# Designing a minibinder against an archaeal ZPR1-type protein

The target is the zinc finger ZPR1-type domain-containing protein from Candidatus Verstraetearchaeota archaeon.

Target sequence: MSEEVEYYLASCPMCGVKSLKVIECEYKAPLIGKLLTITFKCENCGYRDTSVYNLELHEPTKIIFRVENAEDLNAKVIRSPTAKVSIPELGAEIKPGLRAESFVTNVEGVLQRILDIAELLLGWSETEDARRRAEAAIESIKKAMQGEMVFHLIIEDPYGNSAIIGDEKKLVVEKIRLTKP

Starting binder: MKEKKPYVVVPELDGDEVKNYEIFRLPGLSEDDPLAFDVSDEELDDPEVVAEQIAKFKERAARR

Modelled complex:
Amino acid sequence: MSEEVEYYLASCPMCGVKSLKVIECEYKAPLIGKLLTITFKCENCGYRDTSVYNLELHEPTKIIFRVENAEDLNAKVIRSPTAKVSIPELGAEIKPGLRAESFVTNVEGVLQRILDIAELLLGWSETEDARRRAEAAIESIKKAMQGEMVFHLIIEDPYGNSAIIGDEKKLVVEKIRLTKP
Amino acid sequence: MKEKKPYVVVPELDGDEVKNYEIFRLPGLSEDDPLAFDVSDEELDDPEVVAEQIAKFKERAARR
């Protein structure tokens, strides 16, 4: 069961006004551990930042969640900025880039992000072949969002700060051994 | 040995401002797509390679 604690207003690092809302939320993720999210939101200038920490583990972790039905689309997904997210059945991957941020969403929200990007690529298509591939991708992603396929959502986090909170029977967590220098 | 896969750089927006950049692979993405770059997983683990691809994306977007 997740817990949420709201904190206080602090001075915003971007604008300097005492308008930065600091929100701490604790999650208990079965098989993974206790996580803390800290969200900073400035109500004056719009600065936002979210950090995620696993309070119990700091090991490389691979999380595999099998989505079998529409209810599984509501499983909570907590992604740290170092995590890679993939859905092999769709050939989809999200990897950290520049200033990657944590996000707290659900499985449907991850699919929505992938769909948004597929639609962006459709709008940028300059050949009929690229257009057809983008349209097929959109159709596949929509099928997954409608609960019409079984797929696996995989999170690989070298720092172990990510989680999926859903039906434990569909969840596999693998802890990867630390590599020493 | 080193398997290369096509990826795209995607800006995440907050209104009109770019909030961050993410790197995506999607079904149907091809190495022939003008926005795609083809790299191995080992290359993507290198922050300098990631930063270079983001910089190349910014250059292409600025010409538009």
């Amino acid at each position: 069961m997740s817990e949420e604690v709201e904190y206080y207003l602090a001075s915003c690092p971007m604008c300097g006004v005492k308008s930065l809302k600091v929100i701490e939320c604790e999650y208990k993720a079965p098989l993974i551990g206790k996580l803390l999210t800290i969200t900073f939101k400035c109500e004056n200038c719009g600065y936002r930042d979210t950090s995620v920490y696993n309070l119990e583990l700091h090991e490389p972790t691979k999380i595999i969640f099998r989505v079998e039905n529409a209810e599984d689309l509501n499983a909570k997904v907590i992604r740290s900025p170092t995590a890679k997210v993939s859905i092999p059945e769709l050939g989809a991957e999200i990897k950290p880039g520049l200033r990657a941020e944590s996000f707290v969403t659900n499985v449907e929200g991850v699919l929505q992000r992938i769909l948004d990007i597929a639609e962006l690529l459709l709008g940028w298509s300059e050949t009929e072949d690229a257009r057809r591939r983008a349209e097929a991708a959109i159709e596949s992603i929509k099928k997954a969002m409608q609960g019409e396929m079984v797929f696996h959502l995989i999170i690989e986090d070298p720092y172990g700060n990510s989680a999926i909170i859903g039906d434990e029977k569909k969840l596999v967590v693998e802890k990867i051994r630390l590599t020493k220098p | 040995m080193k398997e290369k896969k096509p990826y795209v750089v995607v800006p995440e927006l907050d209104g009109d401002e770019v909030k961050n950049y993410e790197i995506f692979r999607l079904p149907g993405l091809s190495e022939d797509d003008p926005l795609a770059f083809d790299v191995s997983d080992e290359e993507l683990d290198d922050p300098e390679v990631v930063a270079e691809q983001i910089a190349k994306f910014k250059e292409r977007a600025a010409r538009r």

Every structure and effect described here is a prediction, and none rests on a binding measurement.

## The second strand and the loop after it

Round 1 makes the change F24->M in the binder's second strand, and the result is predicted to bind better. The phenylalanine rests against the target's I94 and I117. Methionine keeps both and also reaches I114, perhaps because its flexible chain can follow the hydrophobic surface. This design becomes the template, the best so far, on which further changes are made.

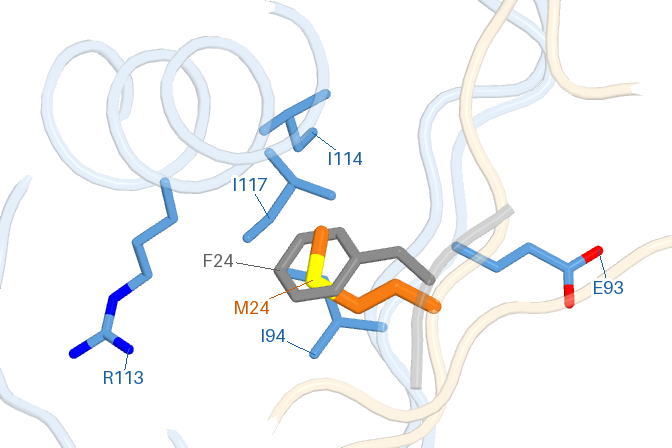
F24->M near the target's I94, I114 and I117, with the old side chain gray, the new one orange and target residues blue. Only one of the repeated predictions is pictured each time, with dashes for its possible hydrogen bonds; the text follows the consensus of the predictions, so the two can differ.

In round 2, L29->I is predicted to bind far worse. This loop leucine only grazes the target's L121, yet with isoleucine the binder has no reliable placement. So faint a contact cannot explain that, though branching next to the backbone may disturb the loop.

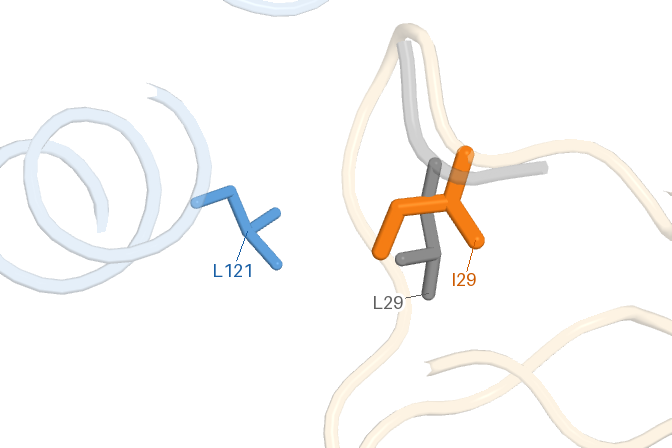
L29->I beside the target's L121.

## The first strand and other peripheral contacts

Round 3 pairs Y7->S in the first strand with R64->L at the binder's tip, and predicted binding is about the same. Tyrosine hydrogen-bonds to the target's E93 and lies against K95, while the short serine holds no lasting contact. Leucine leans on the target's W124 as arginine does. Neither original side chain seems essential here, and the template is kept.

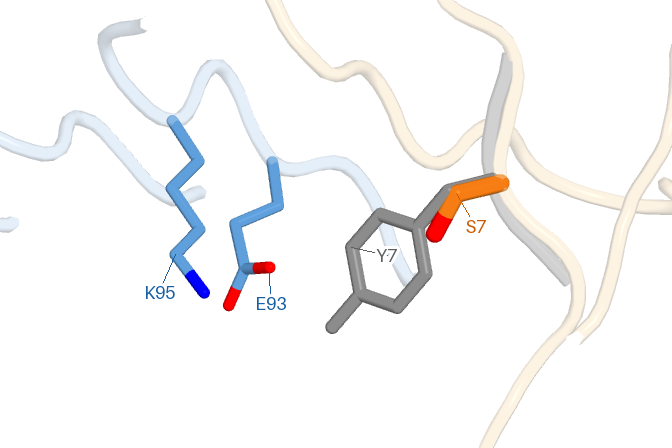
Y7->S with the target's E93 and K95.

E12->W and K19->E, in round 4, also leave predicted binding about level. The binder gives up salt bridges from E12 to the target's R113 and from K19 to its E101. However, W12 lies against both target residues, hydrogen-bonds to E101 and removes a negative charge from beside it, while E19 hardly reaches the target. Gains and losses may cancel, and neither change is kept.

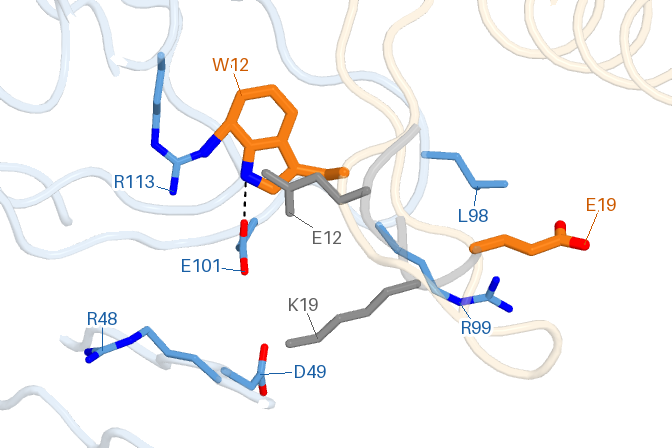
E12->W and K19->E near the target's R48, L98, R99, E101 and R113.

## Along the target's strand edge

Round 5 combines N20->Q and Y21->S in the second strand, and this design is predicted to bind far better. N20 touches the target's R99, A100 and E101, whereas Q20 touches only E101. Y21 lies against the target's L98 and pairs its backbone with G97 and L98. S21 pairs with G97 and R99 and adds a side-chain hydrogen bond to the L98 backbone.

The binder's I23 also settles against the target's P96 and G97. A small polar residue may let the strands sit closer, although the credit cannot be divided between the changes. Both enter the template.

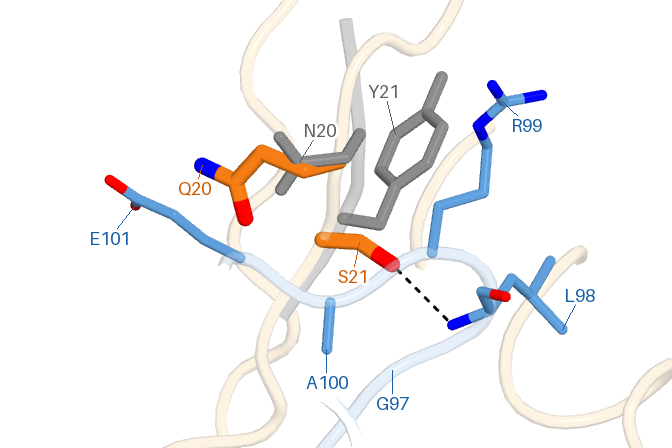
Y21->S and N20->Q along the target's G97 to E101.

With E22->Q in round 6, the binder is predicted to bind about as well as the template, which stays. Glutamate forms a salt bridge with the target's R79 but also sits near the like-charged E101. Glutamine loses both the attraction and the repulsion while still touching the target's I94, plausibly an even trade.

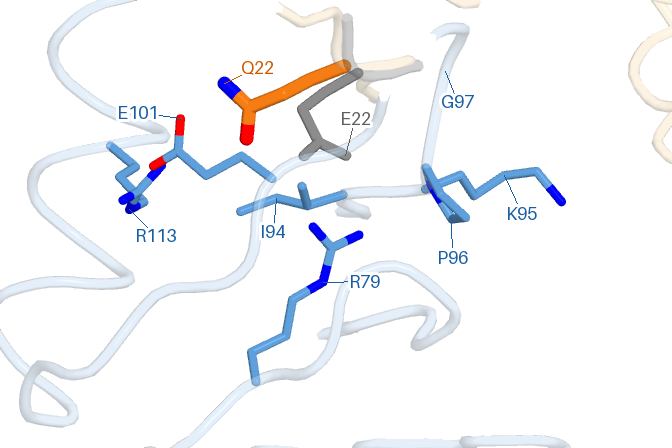
E22->Q among the target's R79, I94, E101 and R113.

Round 7 tries S21->H with P27->I and is predicted to bind far worse. No dependable complex emerges. In the template, S21 bonds to the target's backbone, and the loop residue P27 nestles among the target's L90, A137, S140 and I141. Histidine could crowd the strand pairing, or losing proline could loosen the loop.

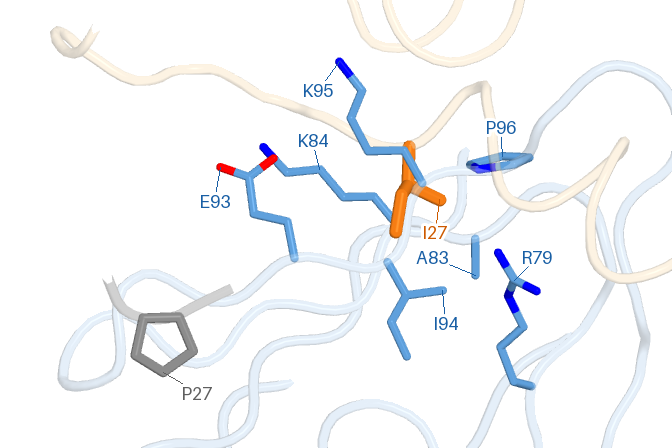
P27->I, overlaid on the template's pose, with target residues including R79, E93 and I94.

Far worse binding is also predicted for V18->W in round 8. This second-strand valine just brushes the target's R99, and tryptophan finds no stable partner. The backbone bond from the binder's S21 to R99 disappears, as does the contact of its F57 with the target's W124. The large ring may be unsettling the binder's fit.

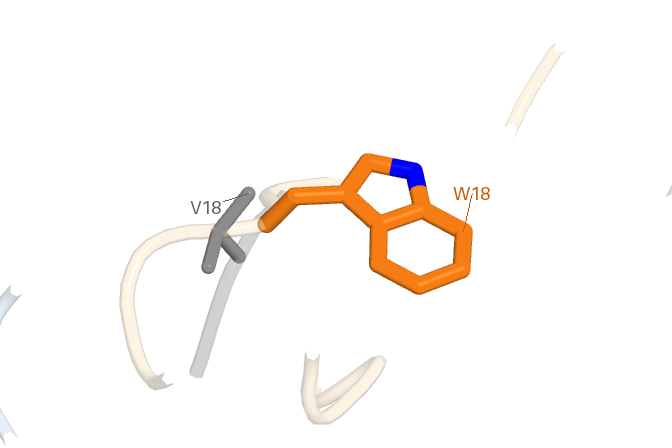
V18->W, with no target residue close enough to draw.

## Facing the target's helices

In round 9, D33->E with R64->L is predicted to bind far worse. The loop residue D33 forms a salt bridge with the target's R133, which the longer glutamate fails to keep. L64 loses the arginine's contacts with the target's G123 and W124, and the binder shifts position. R64->L is tolerated in round 3, so suspicion falls on D33->E, but that comparison involves another template and another accompanying change.

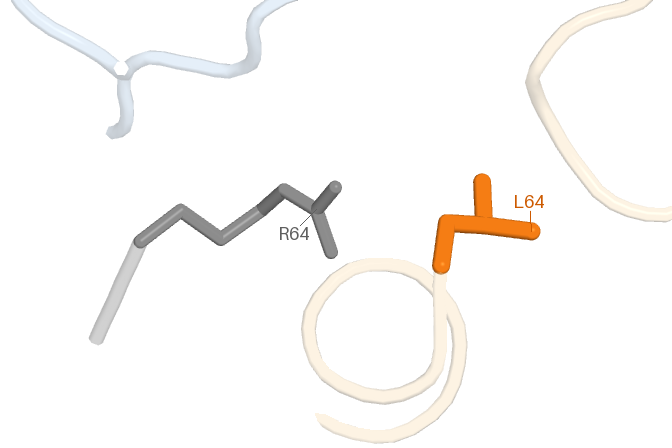
R64->L, with the old binder overlaid on the new pose and no target residue near enough to draw.

Round 10 brings D14->E and L26->R, and the design is predicted to bind far worse, with no convincing placement. D14, in the first strand, scarcely meets the target's M14. L26, in the loop, lies against the target's I114, I117, A118 and L121. Burying a charge on such a greasy patch is costly, making arginine the likelier cause.

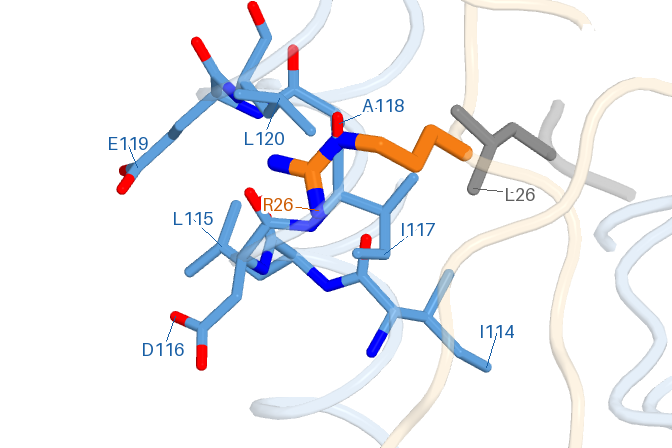
L26->R, overlaid on the template's pose, beside the target's I114, I117 and A118.

## The strand pairing and the flanking loop

For E22->Q with I23->E, in round 11, predicted binding is essentially unchanged. Q22 again gives up the salt bridge to the target's R79. I23 lies along the target's K95, P96 and G97, while E23 touches only K95 but keeps the backbone hydrogen bond to it. That bond, and a new salt bridge from the binder's D45 to K95, may compensate. The template stays.

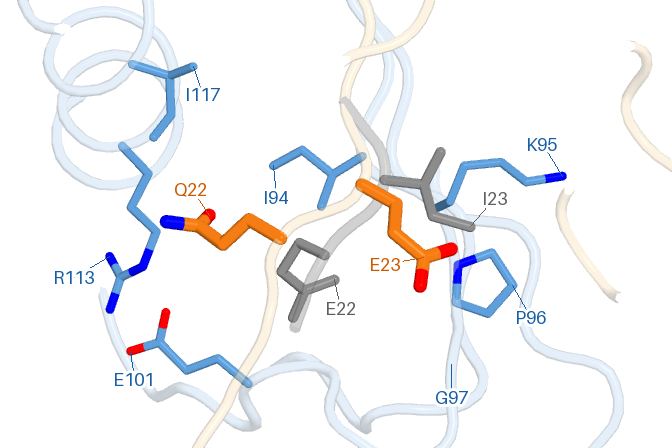
E22->Q and I23->E along the target's I94 to G97.

L29->V and A61->H, in round 12, are predicted to bind far worse, and the binder finds no clear position. A61, in the second helix, touches the target's W124, where histidine may be too bulky. Yet valine branches next to the backbone like the isoleucine of round 2, so the change at 29 might suffice.

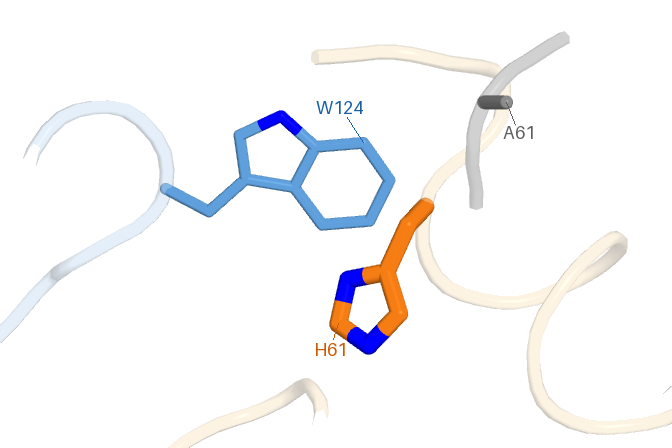
A61->H, overlaid on the template's pose, next to the target's W124.

Round 13 couples Q20->E with P34->N, for a design predicted to bind far worse. Q20 rests on the target's E101, and the loop residue P34 on its W124. The new complex is too uncertain to read, but glutamate would bring like charges together, and asparagine would replace a rigid, nonpolar ring.

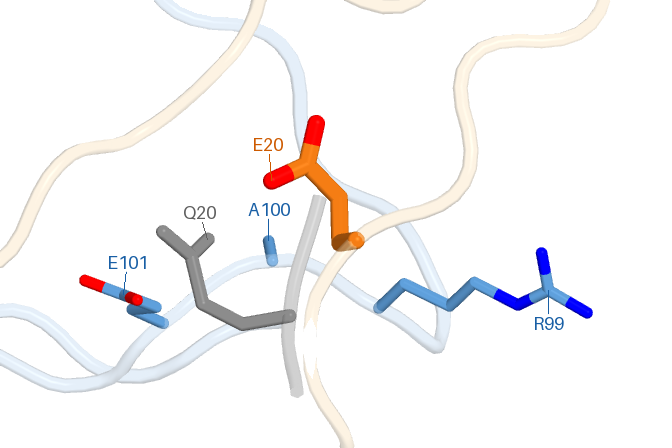
Q20->E near the target's R99, A100 and E101.

In round 14, V10->T with I23->T is predicted to bind far worse, again without a trustworthy placement. Both changes put a hydroxyl on a hydrophobic strand residue: V10 touches the target's I117, and I23 its K95 to G97. Since position 23 accepts glutamate in round 11, V10->T is the stronger suspect, though it is never tested alone.

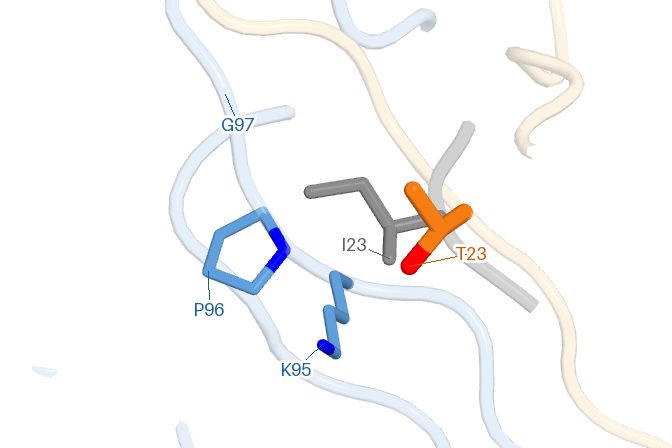
I23->T beside the target's K95, P96 and G97.

## Contacts from the helix, strand and loop

Round 15 tests I54->W in the second helix, which is predicted to bind far worse. Isoleucine touches the target's L98, but tryptophan makes no lasting contact. The binder's S21 loses its side-chain bond to the L98 backbone, and its I23 parts from the target's K95 and P96. The extra bulk probably disturbs the neighbouring strand.

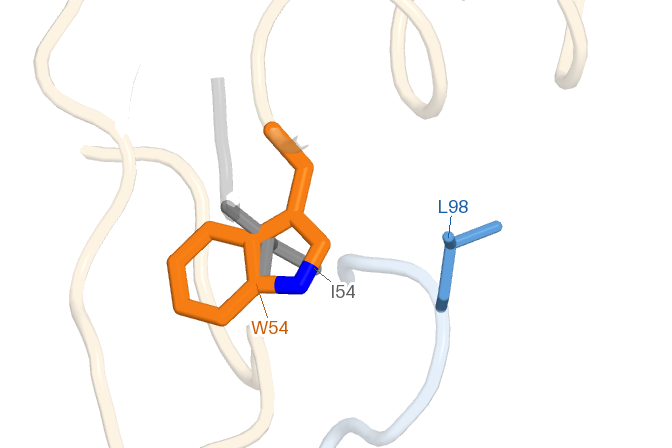
I54->W near the target's L98.

Round 16, with D14->S and G28->L, is predicted to bind far worse and yields no credible complex. D14 and G28 only skim the target's M14 and R133 respectively, so contacts explain little. Glycine allows backbone angles that leucine disfavors, and the loop may need them.

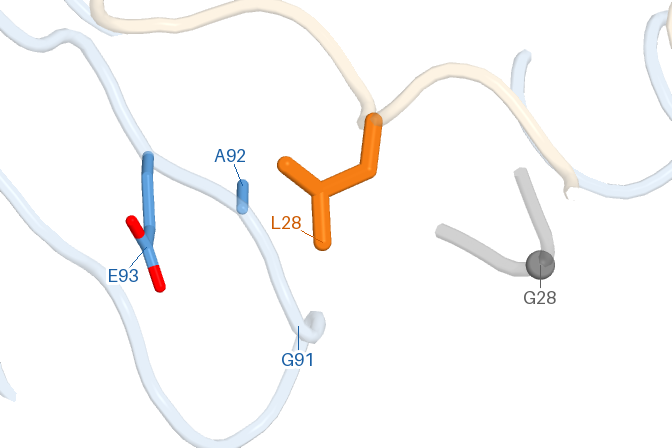
G28->L, overlaid on the template's pose, near the target's G91, A92 and E93.

Round 17 joins M24->F to L35->V, and the design is predicted to bind better. The restored phenylalanine keeps the target's I94 and I117 and trades I114 for R113. In the loop, valine touches the target's W124 just as leucine does. Round 1 favors methionine, so either the preference at 24 depends on its altered neighbours or valine supplies the gain. The contacts do not settle this. Both changes enter the template.

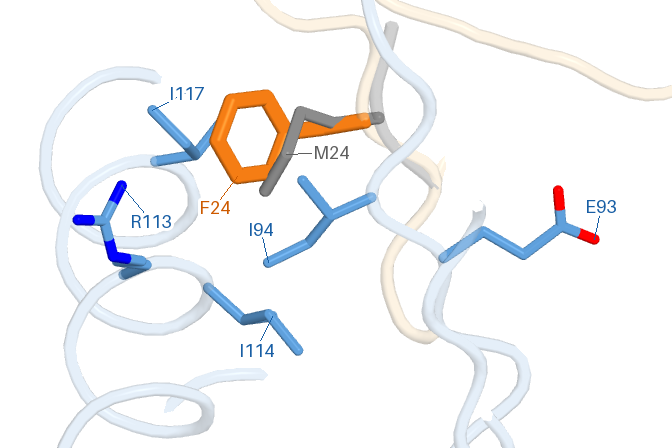
M24->F near the target's I94, R113, I114 and I117.

## The complete interface

The round 17 design is the best overall and is predicted to bind far better than the start. Its net changes are N20->Q, Y21->S and L35->V.

Final binder: MKEKKPYVVVPELDGDEVKQSEIFRLPGLSEDDPVAFDVSDEELDDPEVVAEQIAKFKERAARR

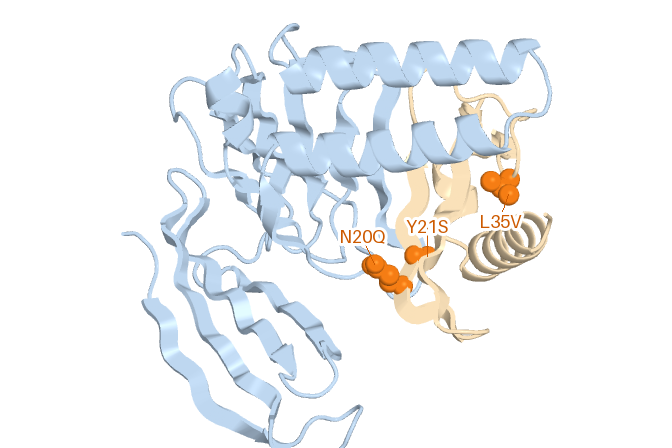
The final complex, with the target pale blue, the binder pale orange and side chains that differ from the start as orange spheres.

## What the target wants from a binder

The predictions favor a binder strand whose positions 21, 23 and 25 pair with the target's backbone between E93 and L98. Small, polar serine at 21, together with neutral glutamine at 20, gives the largest predicted gain.

They also favor hydrophobic cover for the target's helices: V10 and either phenylalanine or methionine at 24 against I117, L26 against I117 and L121, and P27 near L90 and A137. The binder's P34, V35, F57 and A61 gather around the target's W124. The salt bridge from the binder's D33 to the target's R133 looks worth keeping, while positions 7, 12, 19 and 22 appear more forgiving.

The predictions disfavor tryptophan at 18 or 54 and isoleucine at 29. Less certainly, because the changes come in pairs, they warn against charge at 26, polarity at 10, an acid at 20 and replacing the loop's prolines or glycine.